# Editing a minibinder against a Sinobacterium polyketide cyclase family protein

The target is a polyketide cyclase/dehydrase/lipid transport protein from Sinobacterium.

Target sequence: MPILTLSETRIINATPTQVFQTVIGIDHYHRWNPWLKEAKGSVKPGDSVRVKVDLGRDKLEEYNHTILAYKTDKYFAWEDKGWFTFLTKGSRHRYFSLTEEGATHYRVELNLSGLFAGLAQRKFGAALSKGLAAEADALKNYCEAMTSN

Starting binder sequence: DSLAQIKHVIKFLEKLLKKFPDNKDIAKKIEKLRKIAKKYYKEVKEAGGDEDLAKEKMKKLTKILIENMEEFVENPEYGEEMLDELFEMRKEQ

Predicted structure:
């Protein structure tokens, strides 16, 4: 019952290996990620990652995810973990491929499904789009800064 | 564990009842759903917490919840209150 997909695409002037390693390097998110301020756990499929999200309040909010897929330099995905997922579930899918110029075609998708997905899109869709775009921009800038050196 | 999930559903429905006046149609529906969820919880507990039975009851409860709450989720006044509570409870896991 997927109802909403938000996505961002960037050409990142870094190799897919560099971009992928940055994305799966969850213990370094605090250095660059404006949306997911901290992440801990294991990136192996079936394992869990706990993330701290900055929603512009006095404190960070924590959310659990289950790793759906890990395909080196090509695909990394996770989904919401918790009792509430039978009512509403979000998943995040990140795709990497090589361009003719040796850069990375990076695409991230956020999928929402379940009974409340439509309402969540109406209420939070703009904020989710901003967060997704901000993260994608920061990833691009961070990876390109490393490559320029 | 499915039995724990039924317990979370009961807690969610109880919190929703606090948000809506008793005389509203949504409150009457939520009370009915809460009673069904409590009945399923009791049946599984009386069966010694059998996971297969809990899974069966949680599946039935999910279907009943979706069928009975969809119209209220589509109403922005009710839906937003329910969504807010769901998001608050997802922080509490």
């Amino acid at each position: 019952m997927p109802i909403l997909t938000l996505s961002e695409t960037r050409i990142i002037n870094a190799t897919p290996t560099q971009v992928f390693q940055t994305v799966i390097g969850i213990d370094h998110y605090h250095r660059w990620n404006p949306w997911l301020k901290e992440a801990k756990g294991s990136v192996k499929p079936g394992d869990s990652v706990r993330v701290k999200v900055d929603l512009g309040r006095d404190k960070l909010e924590e959310y659990n995810h289950t790793i759906l897929a890990y395909k080196t330099d090509k695909y990394f995905a996770w989904e919401d973990k918790g009792w509430f997922t039978f009512l509403t579930k979000g998943s995040r899918h990140r795709y990497f491929s090589l361009t003719e110029e040796g850069a990375t075609h990076y695409r991230v998708e956020l999928n929402l499904s379940g009974l409340f997905a439509g309402l969540a899109q109406r209420k939070f869709g703009a904020a989710l789009s901003k967060g997704l775009a901000a993260e994608a921009d920061a990833l691009k800038n961070y990876c390109e800064a490393m490559t320029s050196n | 564990d499915s039995l724990a999930q039924i317990k979370h559903v009961i807690k969610f429905l109880e919190k929703l009842l606090k948000k809506f006046p008793d005389n509203k149609d949504i409150a009457k529906k939520i009370e009915k759903l809460r009673k069904i969820a409590k009945k399923y919880y009791k049946e599984v507990k009386e069966a010694g917490g059998d996971e297969d039975l809990a899974k069966e009851k949680m599946k039935k409860l999910t279907k009943i919840l979706i069928e009975n709450m969809e119209e209220f989720v589509e109403n922005p006044e009710y839906g937003e209150e329910m969504l807010d509570e769901l998001f608050e409870m997802r922080k509490e896991q």

Every structure and binding outcome here is computed, and none is measured in the lab.

## L to I at position 65, R to M at position 90

Do these edits make the starting binder less effective? No, the prediction is more effective, and this variant becomes the reference, the best design so far.

In binder helix 3, I65 meets target F86 just as leucine did. In helix 4, M90 gives up arginine's salt bridge to target D80 but stays against target Y63 and F84. An uncharged chain may suit those rings, though either edit could be responsible.

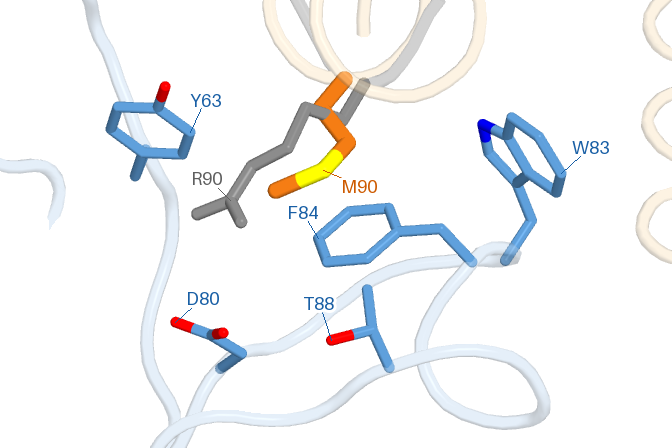
R to M at binder position 90, old side chain gray and new orange, with target Y63, D80 and F84 among the residues in blue. Here and below, any dashes link polar atoms that lie close in one sampled model; the text goes by what most predictions agree on, which may be fewer bonds.

## L to F at position 83

Would this edit be expected to raise or lower binding? Raise it, most likely, so F83 joins the reference.

Both side chains reach from helix 4 to target F116, L119, A120, K123 and F124, while binder M90 now loses touch with target Y63. With the same neighbors at position 83, the gain plausibly comes from a broader ring filling this largely hydrophobic patch more snugly.

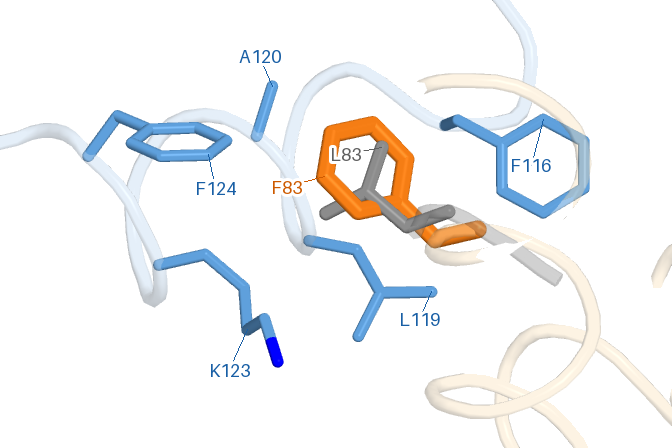
L to F at binder position 83, with target F116, L119, A120, K123 and F124.

## K to R at position 91

What's the predicted verdict on this edit? Indifferent: no real change, and the reference keeps lysine.

In the binder's closing loop, K91 rests against target E61. Arginine adds a salt bridge to it but also approaches the positive target K59, so attraction and repulsion may cancel.

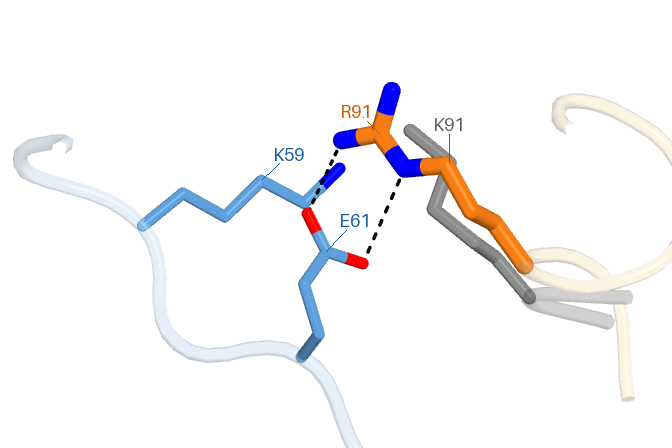
K to R at binder position 91, with target K59 and E61.

## V to L at position 73, M to F at position 89

Is this variant going to bind worse? Yes, far worse in the model, and neither edit is kept.

Binder position 73, in helix 3, still meets target L115 and F116. Position 89, in helix 4, still meets target W83, which binder V9 now reaches too. Both replacements are bulkier and might crowd the interface, but the contacts don't explain the drop.

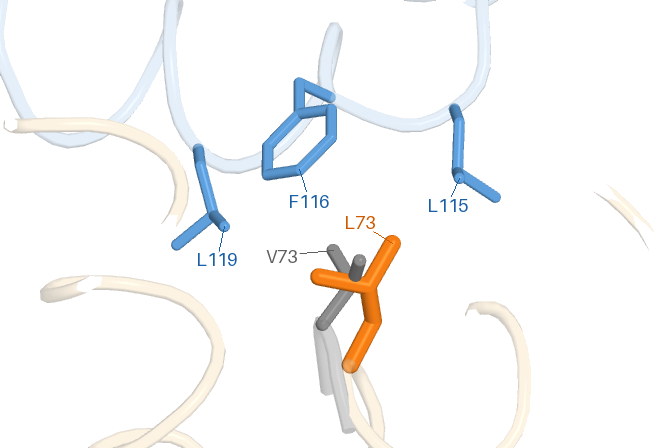
V to L at binder position 73, with target L115, F116 and L119.

## H to N at position 8

Does asparagine here make the binder less effective? No, it is predicted to be equally effective, so the reference stands.

Like histidine, it leans from helix 1 onto target W83, and binder V9 gains contact there as well. Position 8 apparently doesn't need a ring.

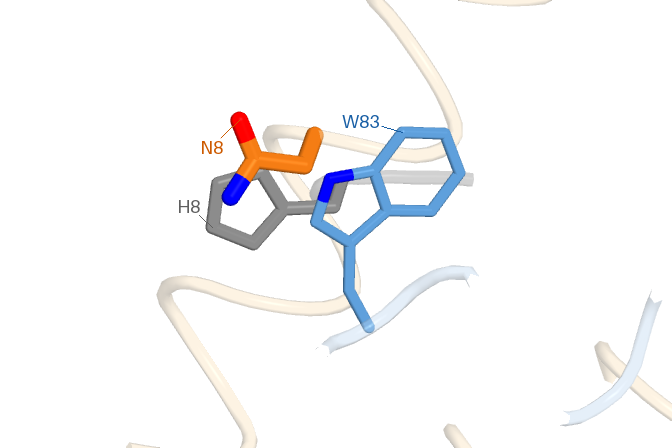
H to N at binder position 8, with target W83.

## F to N at position 12, E to V at position 80

Should this pair raise or lower predicted binding? Lower it sharply, and both edits are dropped.

In the reference, F12 of helix 1 covers target W83 and L87, while E80 of helix 4 only grazes target L119, R122 and K123. The model cannot place the variant reliably, so its contacts are unknown. Trading a hydrophobic ring for a small amide is a plausible cause, but valine, a poor helix former, may contribute.

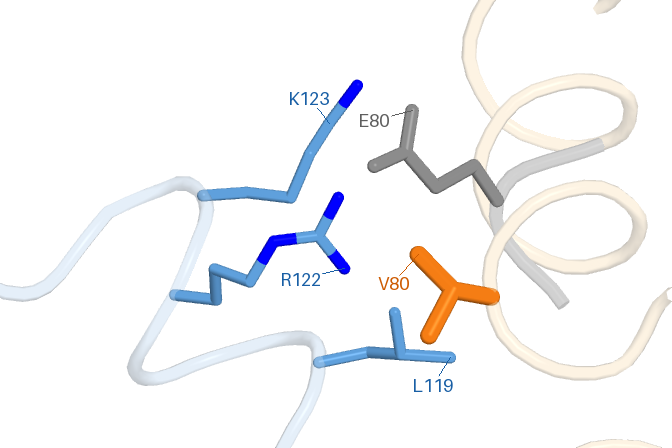
E to V at binder position 80, laid onto the earlier design's pose, with target L119, R122 and K123.

## F to H at position 12, L to Y at position 86

What's the verdict on these two? Unfavorable: much weaker predicted binding, so the reference is unchanged.

Binder H12 keeps target W83 but loses L87. In helix 4, L86 sits among target W83, L87 and F116; tyrosine leaves W83, adds F84 and T88, and hydrogen bonds to their backbone. Both edits bring polar atoms into a greasy region, and the new bonds seemingly fail to repay the disturbed packing.

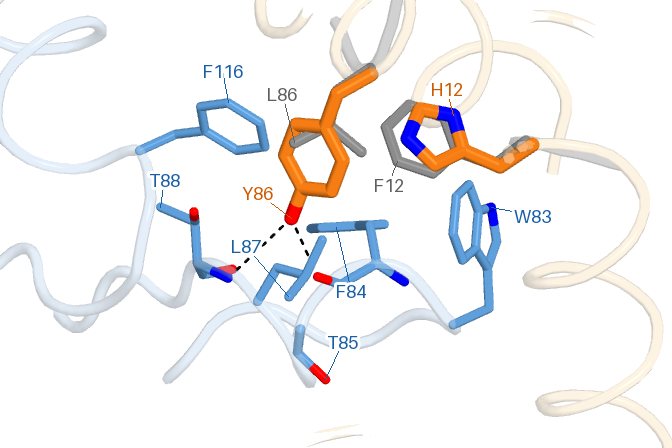
L to Y at binder position 86 and F to H at position 12, with target W83, F84, L87, T88 and F116.

## L to A at position 86, F to W at position 87

Will this helix 4 variant bind worse? Yes, much worse by prediction, and it is set aside.

Binder A86 loses target L87 and only brushes W83 and F116. Binder W87 keeps phenylalanine's contact with target F124 and adds L55 and Y63. The wider reach may not offset a hollow left at position 86, or the tryptophan may itself fit poorly.

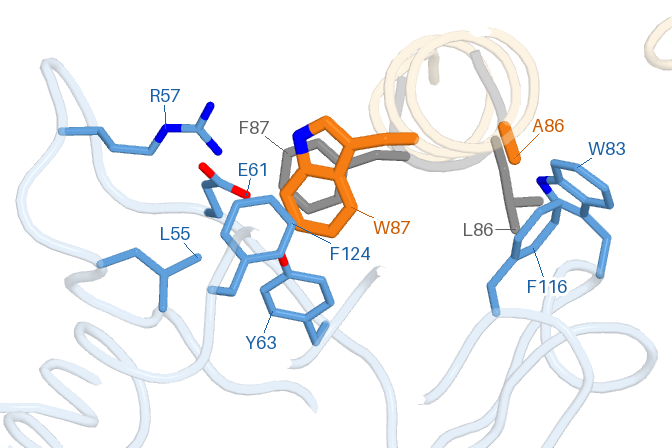
F to W at binder position 87 and L to A at position 86, with target L55, Y63, W83, F116 and F124.

## M to E at position 69

Does this edit leave the binder less effective? Yes, far less in the prediction, so methionine stays.

M69, in helix 3, hardly reaches target L115, whereas glutamate lies against it. Binder I66 also gains that contact, and binder E70 loses it. A charge beside leucine probably sheds water without finding a partner, and methionine may also support the binder's own fold.

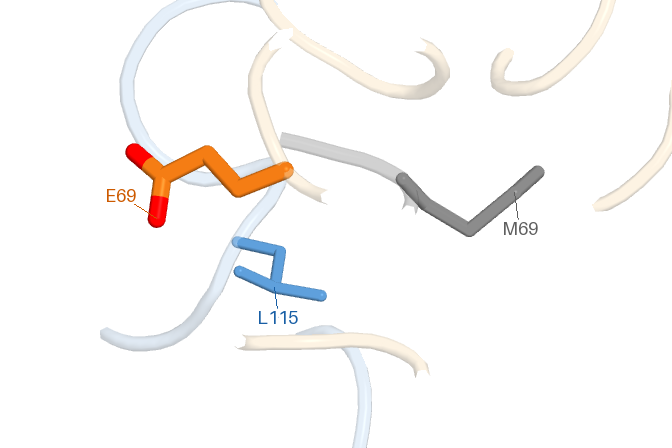
M to E at binder position 69, with target L115.

## T to W at position 62, V to F at position 73

Would these helix 3 edits be expected to raise or lower binding? Lower it greatly, and neither is carried forward.

Binder W62 extends beyond threonine's partner, target F86, to W83 and L87. Binder F73 adds target L87 to L115 and F116. Yet binder V9 and I65 both lose target F86, suggesting that the big rings displace existing packing even as they add their own.

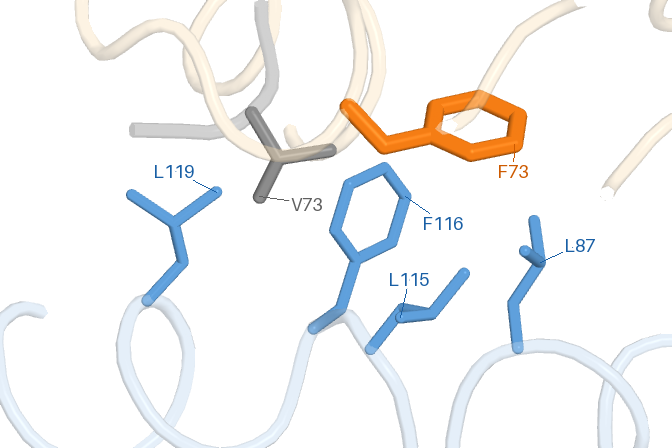
V to F at binder position 73, with target L87, L115, F116 and L119.

## H to M at position 8, M to Y at position 90

How does the verdict fall here? Unfavorable: weaker modelled binding, leaving the reference in place.

Binder M8 touches target W83 as histidine does. At position 90, methionine's contacts with target F84 and T88 become tyrosine's with Y63 and F84. A stiff ring may settle less easily than a flexible chain, but the contacts show no clear culprit.

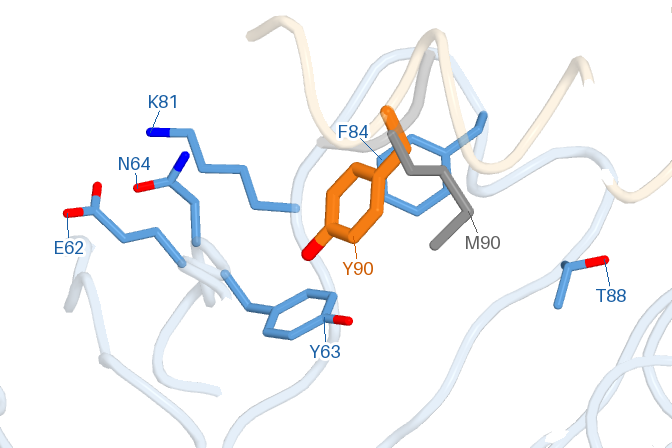
M to Y at binder position 90, with target Y63, F84 and T88.

## F to Y at position 12

Is the tyrosine variant going to bind worse? No, about equally in the model, and the reference retains F12.

Tyrosine preserves the contacts with target W83 and L87. Set beside the asparagine and histidine variants, this suggests that a large ring matters here and an added hydroxyl is tolerable.

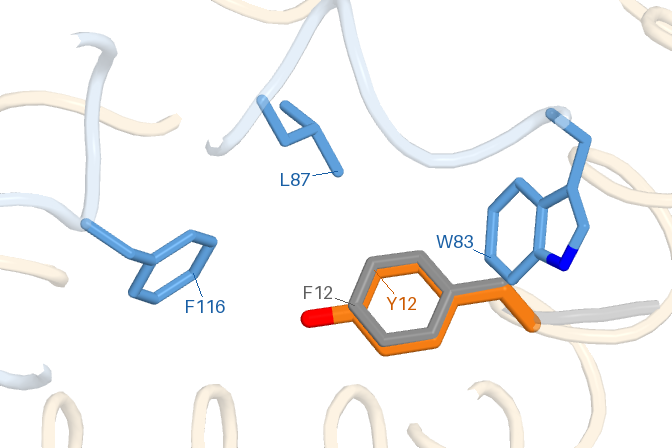
F to Y at binder position 12, with target W83, L87 and F116.

## M to E at position 90

Does glutamate here make the binder less effective? No, equally effective as computed, so M90 remains.

Binder E90 keeps target F84, loses T88 and hydrogen bonds to Y63, while binder F87 gains target R57. Unlike at position 69, the carboxylate finds a polar partner, which may repay the lost hydrophobic contact.

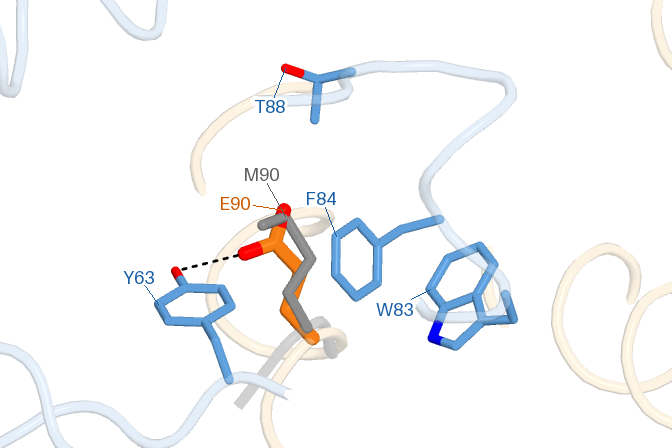
M to E at binder position 90, with target Y63, F84 and T88.

## I to M at position 65

Would this edit be expected to raise or lower binding? Neither; it would likely leave binding unchanged, and I65 stays.

Methionine meets target F86, as isoleucine and leucine do. That exposed contact seems to ask for hydrophobic character more than an exact shape.

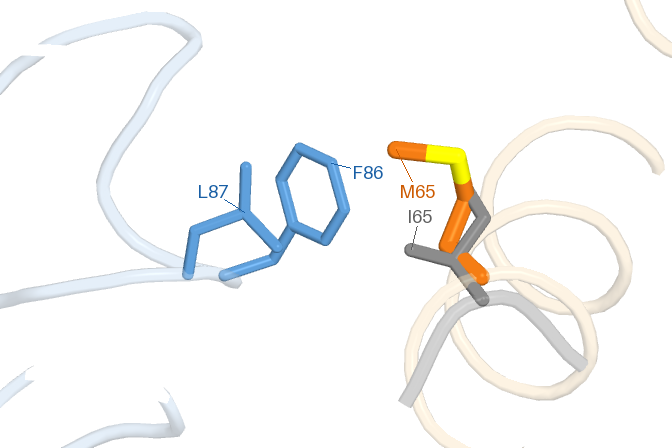
I to M at binder position 65, with target F86 and L87.

## T to A at position 62, E to M at position 80

What's the binding verdict on this pair? Favorable: stronger predicted binding, and both edits enter the reference.

Binder A62 still touches target F86. M80 lies along target L119, R122 and K123, which glutamate only skimmed; the carbon stems of arginine and lysine can serve as hydrophobic surface. Binder E88 also gains a salt bridge to target R57, while binder V9 reaches target W83 and binder M89 forms a backbone hydrogen bond with it. The binder may be seating more closely, though neither edit can claim the credit alone.

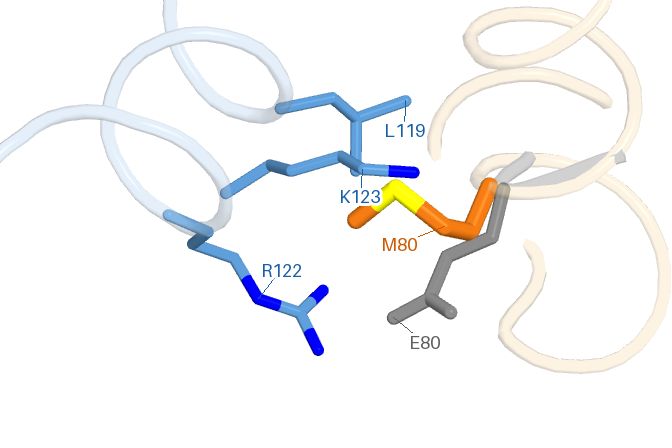
E to M at binder position 80, with target L119, R122 and K123.

## A to Y at position 62, V to W at position 73

Is this variant going to bind worse? Yes, the model says far worse, and the reference holds.

Binder Y62 and W73 add hydrogen bonds to the backbone of target F86 and L115, respectively. But position 73 loses target L119, and binder V9, I66 and E70 lose target W83, F86 and L115, in that order. Again, bulk on helix 3 appears to unsettle its neighbors.

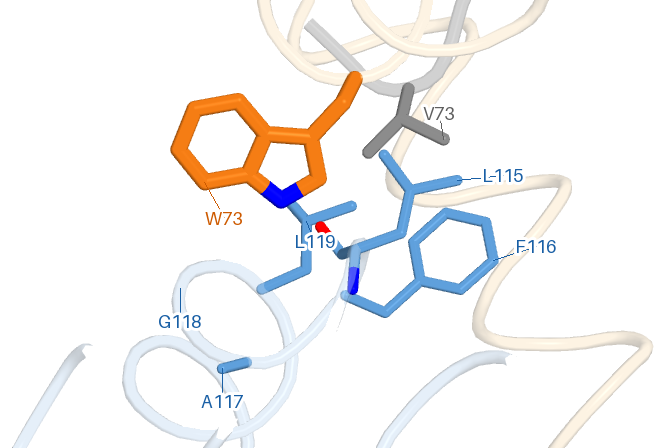
V to W at binder position 73, with target L115, F116 and L119.

## M to F at position 58, A to P at position 62

Do these edits make the binder less effective? Yes, less effective by prediction, so both are discarded.

Both helix 3 positions still touch target F86, but binder I66 no longer does, and binder Q5 and M89 lose their hydrogen bonds to target W83. Proline lacks the backbone NH a helix relies on and may distort it, though F58 could also interfere.

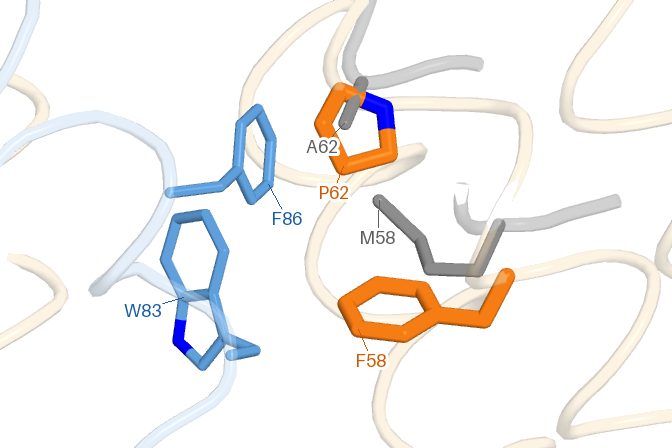
M to F at binder position 58 and A to P at position 62, with target W83 and F86.

## I to T at position 65, V to I at position 73

Should these edits raise or lower binding? Lower it, most likely, and the reference is retained.

Binder T65 shifts from target F86 to L87, while I73 keeps valine's partners, target L115, F116 and L119. In helix 1, Q5 loses its hydrogen bond to target W83, V9 loses that residue too, and F12 loses target L87. A smaller, polar residue at 65 or extra bulk at 73 could each tilt the fit.

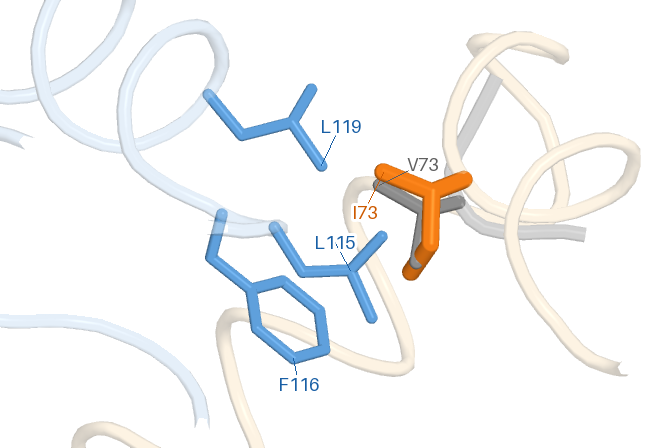
V to I at binder position 73, with target L115, F116 and L119.

## What this target wants from a binder

The best design carries A62, I65, M80, F83 and M90. It is predicted to bind far better than the starting binder, with a confidently modelled interface.

Final binder sequence: DSLAQIKHVIKFLEKLLKKFPDNKDIAKKIEKLRKIAKKYYKEVKEAGGDEDLAKEKMKKLAKIIIENMEEFVENPEYGMEMFDELFEMMKEQ

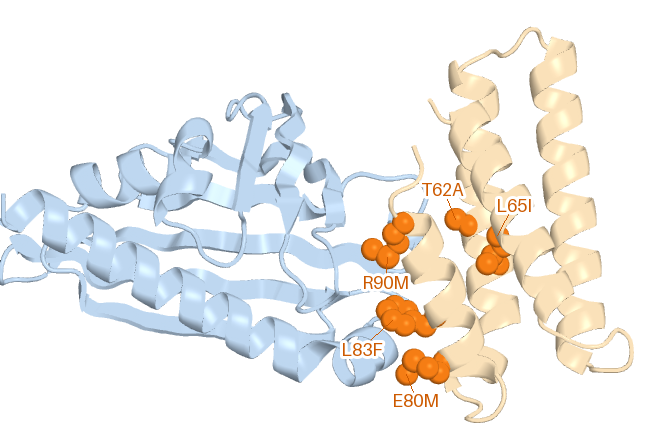
The final complex, target pale blue and binder pale orange, with side chains that differ from the start as orange spheres.

The predictions favor hydrophobic cover for two neighboring target patches. Around target W83, F86 and L87, that means a large ring at binder position 12, leucine at 86, a small helix-friendly residue at 62 and a medium hydrophobic chain at 65. Along target L115 to F124, it means valine at binder position 73, methionine at 80 and phenylalanine at 83, the only edit that improves predicted binding when tried alone.

The margins look more forgiving: binder position 8 accepts asparagine, 90 glutamate and 91 arginine. Salt bridges from binder D84, E88 and K91 to target K123, R57 and E61 border the hydrophobic center.

The predictions disfavor glutamate at binder position 69. They also argue against large rings or proline at 62, anything larger than valine at 73, smaller polar residues at 12 or 65, and tyrosine or alanine at 86, although all of these are seen only in paired edits. Above all, they favor preserving a close fit over adding contacts or hydrogen bonds that disturb it.